Engineer: The target, from the bifunctional enzyme CysN/CysC of Paraburkholderia ultramafica, is: MLREAAPEPAKKLEADLCWFDDTPLSTQRKYLLRQTTNTVIARIGAIKQVLDVHTLSHATDRHDLTMNDIGRVSLTLQKPIVADAYDSHPGTGAFVLIDEATHHTVAAGMIREFSA

The starting nanobody, numbered sequentially along its chain, is: DVQLVESGGGSVQAGGSLRLSCAASGKTSDILAMGWFRQAPGKEREGVAAGNRFNGGTYYADSVKGRFTVSLDNAENTVYLQMNSLKPEDTALYYCAAFEFASSRDGGRSLTAYWGQGTQVTVSS

In silico complex, binder last:
Amino acid sequence: MLREAAPEPAKKLEADLCWFDDTPLSTQRKYLLRQTTNTVIARIGAIKQVLDVHTLSHATDRHDLTMNDIGRVSLTLQKPIVADAYDSHPGTGAFVLIDEATHHTVAAGMIREFSA
Amino acid sequence: DVQLVESGGGSVQAGGSLRLSCAASGKTSDILAMGWFRQAPGKEREGVAAGNRFNGGTYYADSVKGRFTVSLDNAENTVYLQMNSLKPEDTALYYCAAFEFASSRDGGRSLTAYWGQGTQVTVSS
Repeated sequence: MLREAAPEPAKKLEADLCWFDDTPLSTQRKYLLRQTTNTVIARIGAIKQVLDVHTLSHATDRHDLTMNDIGRVSLTLQKPIVADAYDSHPGTGAFVLIDEATHHTVAAGMIREFSA
Repeated sequence: DVQLVESGGGSVQAGGSLRLSCAASGKTSDILAMGWFRQAPGKEREGVAAGNRFNGGTYYADSVKGRFTVSLDNAENTVYLQMNSLKPEDTALYYCAAFEFASSRDGGRSLTAYWGQGTQVTVSS
């Protein structure tokens, strides 16, 4: 039995992502998460860590991500998706976020962990 | 853990070009950004250029803007630094660096940085 052969359905994820949009990330907005052929509604639950590329420093008290920031975030999906962590399967462990209201692609991400 | 191996350093006349490369090996999937730092004798190490892994967004020190270009090859886990219009003041030991978020078990409140051994760049007038 091969553990890494079967993707797991998941509704809660931890991911690293880079923000691409002029409008900062909001935990109050719905986003569309697009992964492979799946598109599901997602909300960002928490911003856990932020890397500011311009200073290469950790910023601990930020409540948003702005353009080019990298963050570790939690995501809650409206429906489970079948995915793997990026380390195992980059093709299914990668995603984009699309702002539901503007239809702009606002982030690219790498799934790091699943949570119950 | 991540290991970094630099190459491409050497000696060149002012106005010349060099291309540095740095290959990462080990557990590279957690790397979020890679870049280049340099240290001249008697001076502090300074940042030169960096790129983020997601979209190739870049940072450059003012002293190298327009002359140096950083780029990432995510498939090869390799960062490059194209150095054009080199000046004697660019002479330094150039270090590759890679950054990831520190382990959540350790509080996750800082970056972990990995460093290469450095490659010498010498620019003669």

Where does it sit?

Analyst: On a largely β-strand surface, including target C18, L51, L56, I70 and M110, with R112 nearby. All structures and binding effects here are computed; no binder has been made or measured.

Engineer: I can only afford swaps that improve binding. Does D to W at position 30 qualify?

Analyst: It qualifies; predicted binding rises. This CDR1 residue trades a salt bridge with target R112 for contact with both R112 and D87. A broad aromatic ring may suit arginine's flat, charged end. W30 stays.

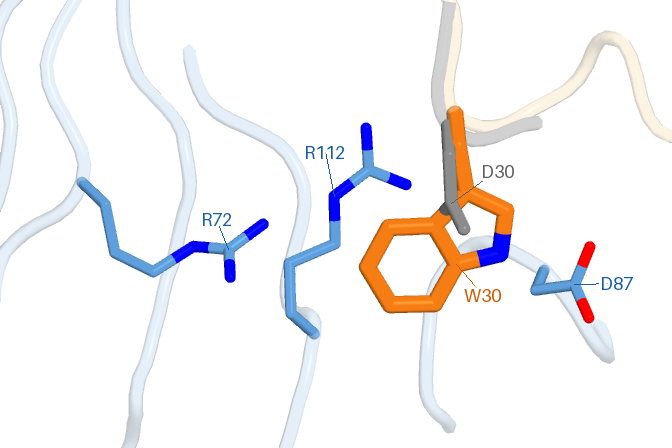
D to W at position 30, with the old side chain gray, the new orange, and target R72, D87 and R112 blue. Only one of the repeated predictions is pictured each time, with dashes for its possible hydrogen bonds; the discussion ignores those that don't recur across predictions.

Engineer: Up, down or flat after L to F at position 32?

Analyst: Far down, in the prediction. CDR1's leucine rests against target D16 and I70. Phenylalanine may be too bulky, but this design has no reliable pose to show why. L32 stays.

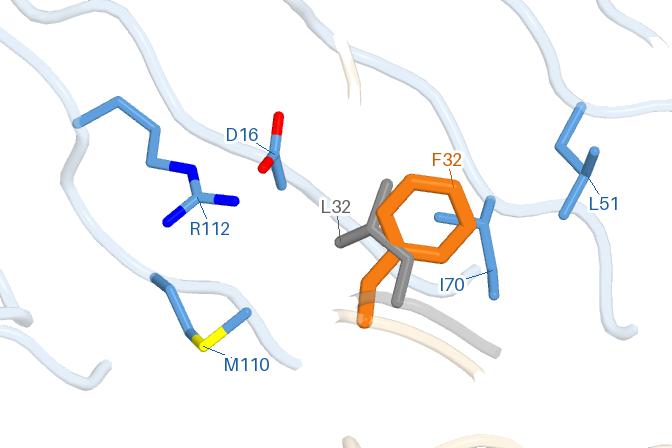
L to F at position 32, near target D16, L51 and I70.

Engineer: Do S to Y at position 29 and G to Q at position 57 gain binding?

Analyst: Yes, a predicted gain. S29 hydrogen-bonds to target D87 and R112; tyrosine instead lies against target P90 and bonds to its backbone. CDR2's Q57 grazes target N68, where glycine has no steady contact. Binder E100 also gains a salt bridge with target R112. Neither swap is isolated, and both carry forward.

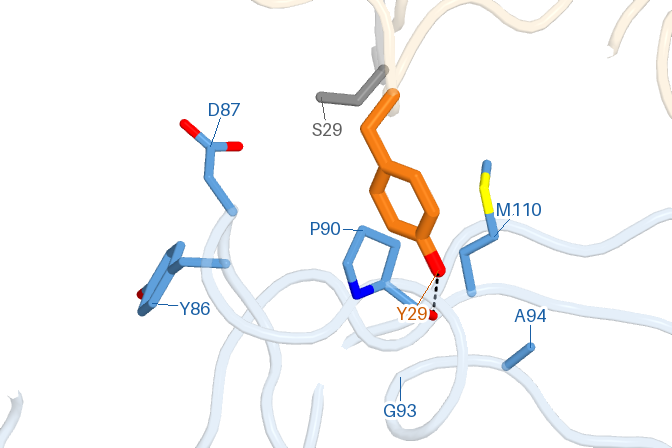
S to Y at position 29, near target Y86, D87 and P90.

Engineer: Are Y to F at position 29 and W to S at position 30 beneficial?

Analyst: No, they are predicted to be detrimental. Lacking the hydroxyl, F29 loses the bond to target P90 and sits against Y86 and D87. W30 covers target Y86, M110, I111 and R112, whereas serine only brushes R112. Either loss could matter, and both swaps are dropped.

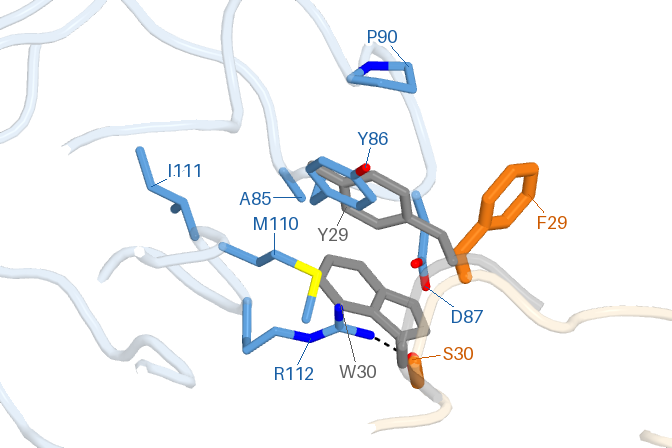
Y to F at position 29 and W to S at position 30, near target Y86, P90 and R112.

Engineer: With R to D at position 109, is binding more or less avid than in the best design so far?

Analyst: About equally avid, as modelled. This CDR3 arginine only skims target Q49 and A59. Aspartate meets target H58, while binder E100's salt bridge disappears, so the changes may offset. R109 stays for now.

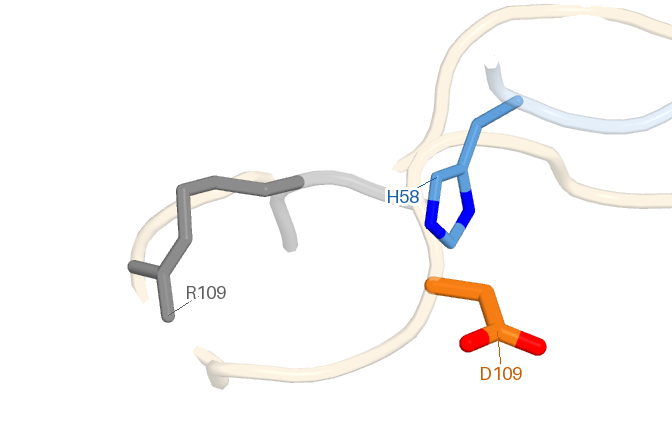
R to D at position 109 beside target H58, with the old binder laid onto the new pose.

Engineer: Do Y to Q at position 29 and F to L at position 54 qualify as improvements?

Analyst: They don't; predicted binding falls sharply. Q29 loses target P90 and hardly reaches M110. CDR2's F54 spans target L17, C18, I70, A108 and M110, but the smaller leucine misses the last two. Losing either ring could be responsible, and neither swap is kept.

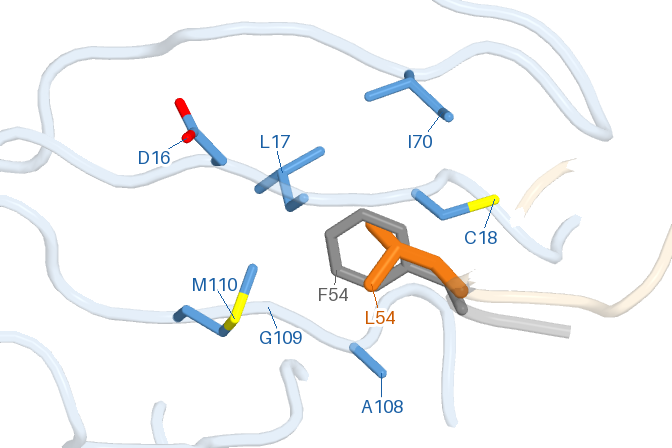
F to L at position 54, near target C18, I70, A108 and M110.

Engineer: Which way does binding go with Y to L at position 29, F to Y at position 54 and L to P at position 111?

Analyst: Steeply down, by prediction. L29 loses target P90, and Y54 loses target L17 and A108. In CDR3, proline keeps target L51 but gives up S57 and H58. All are dropped, with no single culprit identifiable.

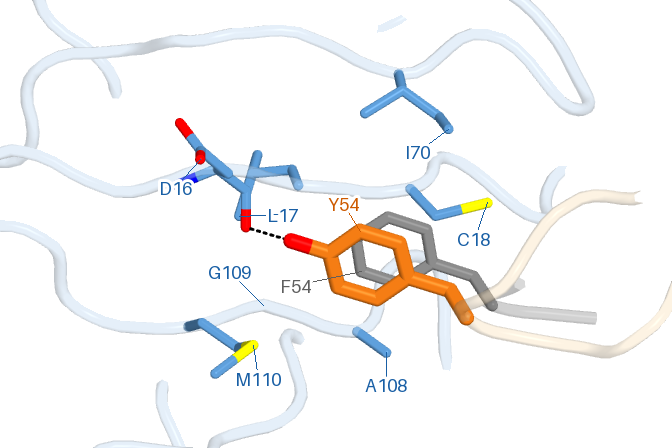
F to Y at position 54, near target L17, C18 and A108.

Engineer: Is there a gain from L to M at position 32, N to S at position 52 and F to Y at position 54?

Analyst: No, a large computed loss. All three original residues touch target I70, so changing them together may disrupt a shared patch. The pose is too uncertain to tell, and the design is discarded.

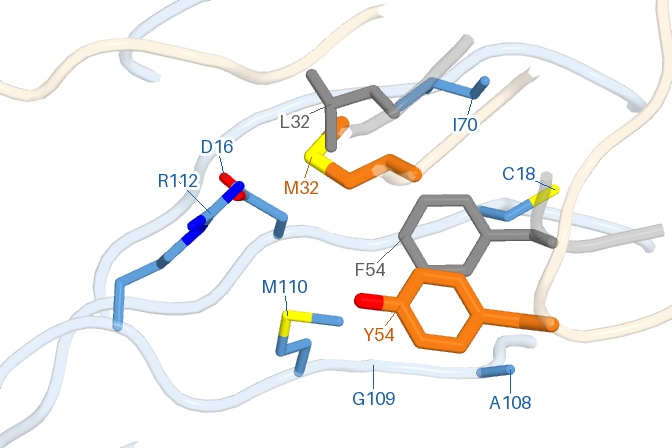
L to M at position 32 and F to Y at position 54, near target D16, I70 and M110.

Engineer: Does S to R at position 110 help engagement?

Analyst: No, it is predicted to be inconsequential. This CDR3 serine's backbone hydrogen bond to target Q49 gives way to a glancing contact, suggesting the bond contributes little. S110 stays.

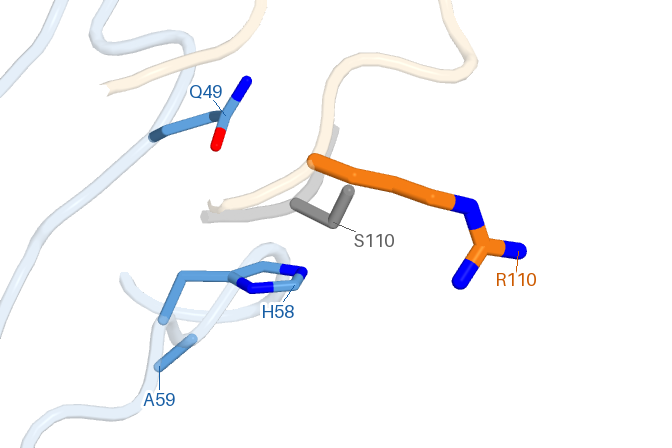
S to R at position 110, near target Q49, H58 and A59.

Engineer: More or less avid with L to F at position 111?

Analyst: Less avid, in the model. Phenylalanine keeps target S57 and H58 but loses L51, and binder E100's salt bridge goes too. Branched leucine probably fits better against the target's leucine, and it stays.

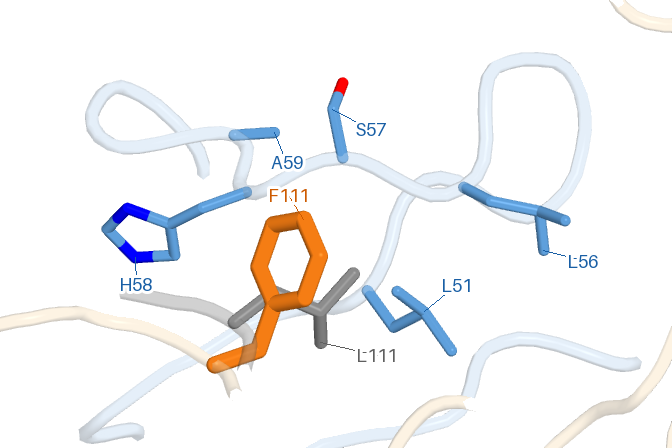
L to F at position 111, near target L51, S57 and H58.

Engineer: Is W to S at position 30, by itself, worth the budget?

Analyst: It isn't; predicted binding drops. Tryptophan's broad coverage shrinks to a light touch on target R112, and binder E100's salt bridge is lost. This swap alone is enough to hurt, so W30 stays.

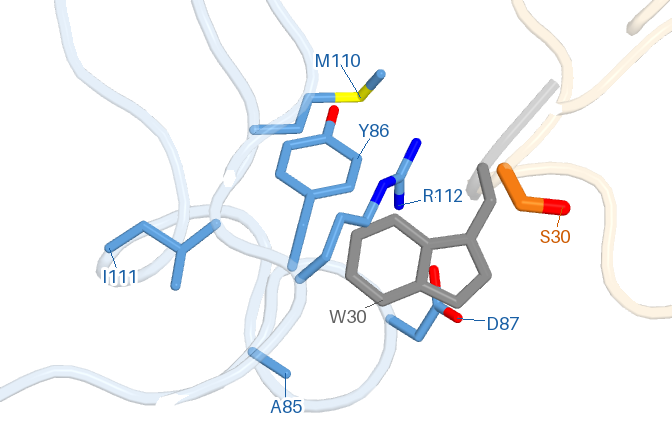
W to S at position 30, near target M110, I111 and R112.

Engineer: Up, down or flat with F to V at position 99, R to D at position 109 and A to V at position 113?

Analyst: Up, as predicted. In CDR3, V99 reaches target L51 as well as phenylalanine's partner, L56. D109 grazes target H58, and V113 newly brushes target L56. Binder L32 and A50 gain target L51 and V53, respectively. Since D109 alone is neutral, the valines may allow closer seating, though neither is isolated. All three carry forward.

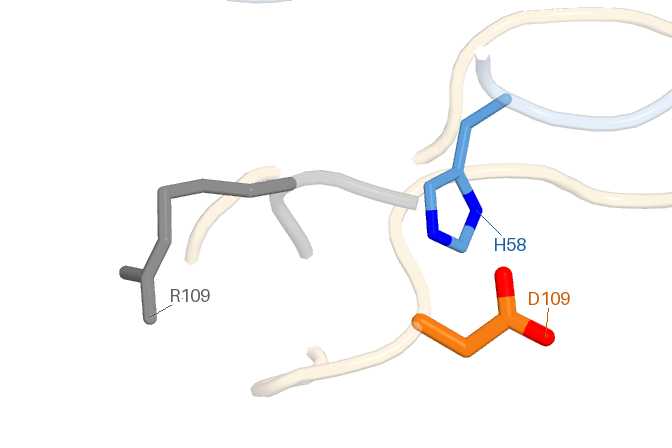
R to D at position 109 next to target H58, with the old binder overlaid on the new pose.

Engineer: Do L to F at position 32 and A to N at position 97 make a gain-of-binding design?

Analyst: No, they are expected to lose heavily. F32 keeps target L51 and I70 but loses D16, while N97, like alanine, scarcely meets target L56. Binder A50, N52 and V99 also shed contacts. This fits crowding at position 32, although asparagine may contribute. Both are dropped.

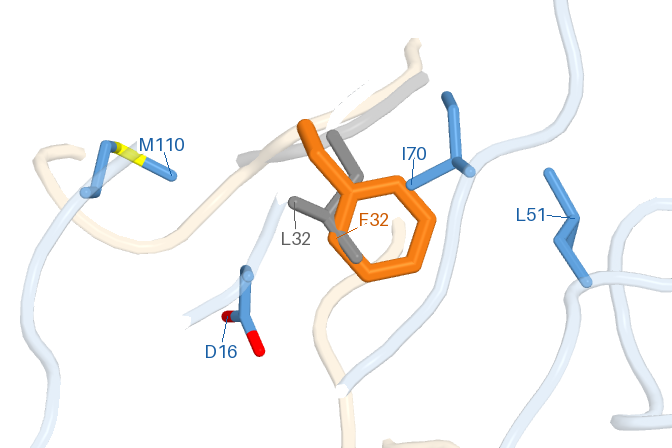
L to F at position 32, among target D16, L51, I70 and M110.

Engineer: Are F to Y at position 54 and S to Y at position 110 beneficial?

Analyst: No, the predicted effect is negligible. Y54 loses target M110 but hydrogen-bonds to the backbone of target D16. Y110 lies against target Q49 and H58, where serine only grazes Q49. So tyrosine can be tolerated at position 54, at least in this pairing. Neither is kept.

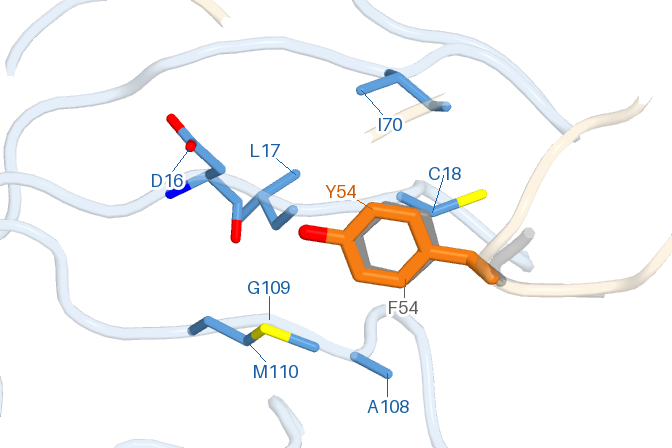
F to Y at position 54, near target D16, C18 and M110.

Engineer: More or less avid with F to L at position 54 and N to F at position 55?

Analyst: Much less avid, by computation. L54 loses target I70 and A108. F55 meets target F20 but sacrifices asparagine's hydrogen bond to target N68. Both designs with L54 fare badly, though each carries another swap. F54 and N55 stay.

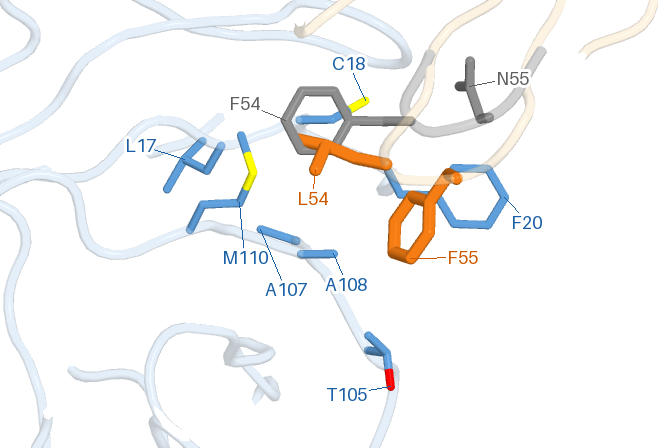
F to L at position 54 and N to F at position 55, near target C18, F20 and A108.

Engineer: Does S to R at position 110 qualify on the current best design?

Analyst: It doesn't; predicted binding is flat. Both side chains only skim target Q49, so the added charge apparently finds no useful partner. S110 stays.

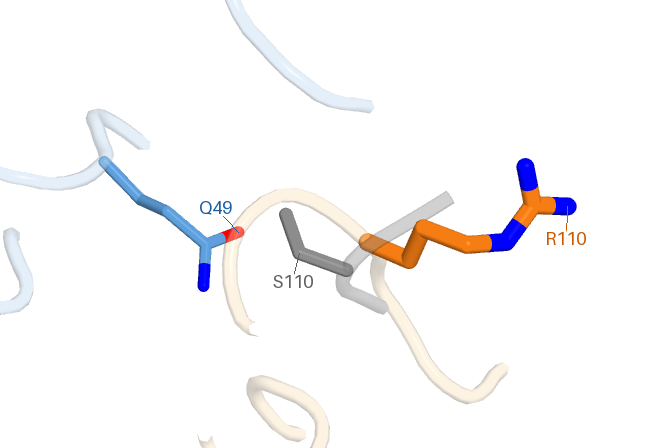
S to R at position 110, beside target Q49.

Engineer: Which design comes out best overall?

Analyst: The one with Y29, W30, Q57, V99, D109 and V113, predicted to bind far better than the start, with a confidently modelled interface: DVQLVESGGGSVQAGGSLRLSCAASGKTYWILAMGWFRQAPGKEREGVAAGNRFNGQTYYADSVKGRFTVSLDNAENTVYLQMNSLKPEDTALYYCAAVEFASSRDGGDSLTVYWGQGTQVTVSS

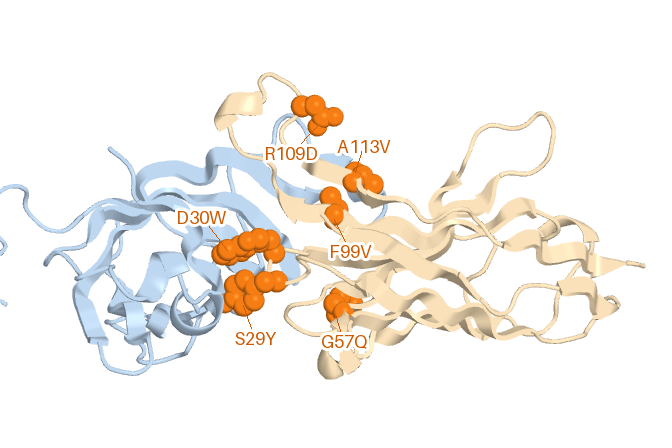
The whole final complex, with the target pale blue, the binder pale orange and the changed side chains as orange spheres.

Engineer: What does this target want from a binder?

Analyst: The predictions favor aromatic coverage: W30 over target M110, I111 and R112, Y29 with its hydroxyl at target P90, and F54 across target C18, I70 and A108. Around target L51 they favor aliphatic side chains: L32, L111 and probably V99.

Binder F101 spans target L51, I70 and R72, and binder E100 pairs with target R112, though neither is varied. Binder N52 and N55 supply hydrogen bonds to target N68. Binder positions 109 and 110 appear tolerant.

The predictions argue against phenylalanine at binder positions 32 and 111, serine at 30 and, less certainly, losing the ring at 29 or 54.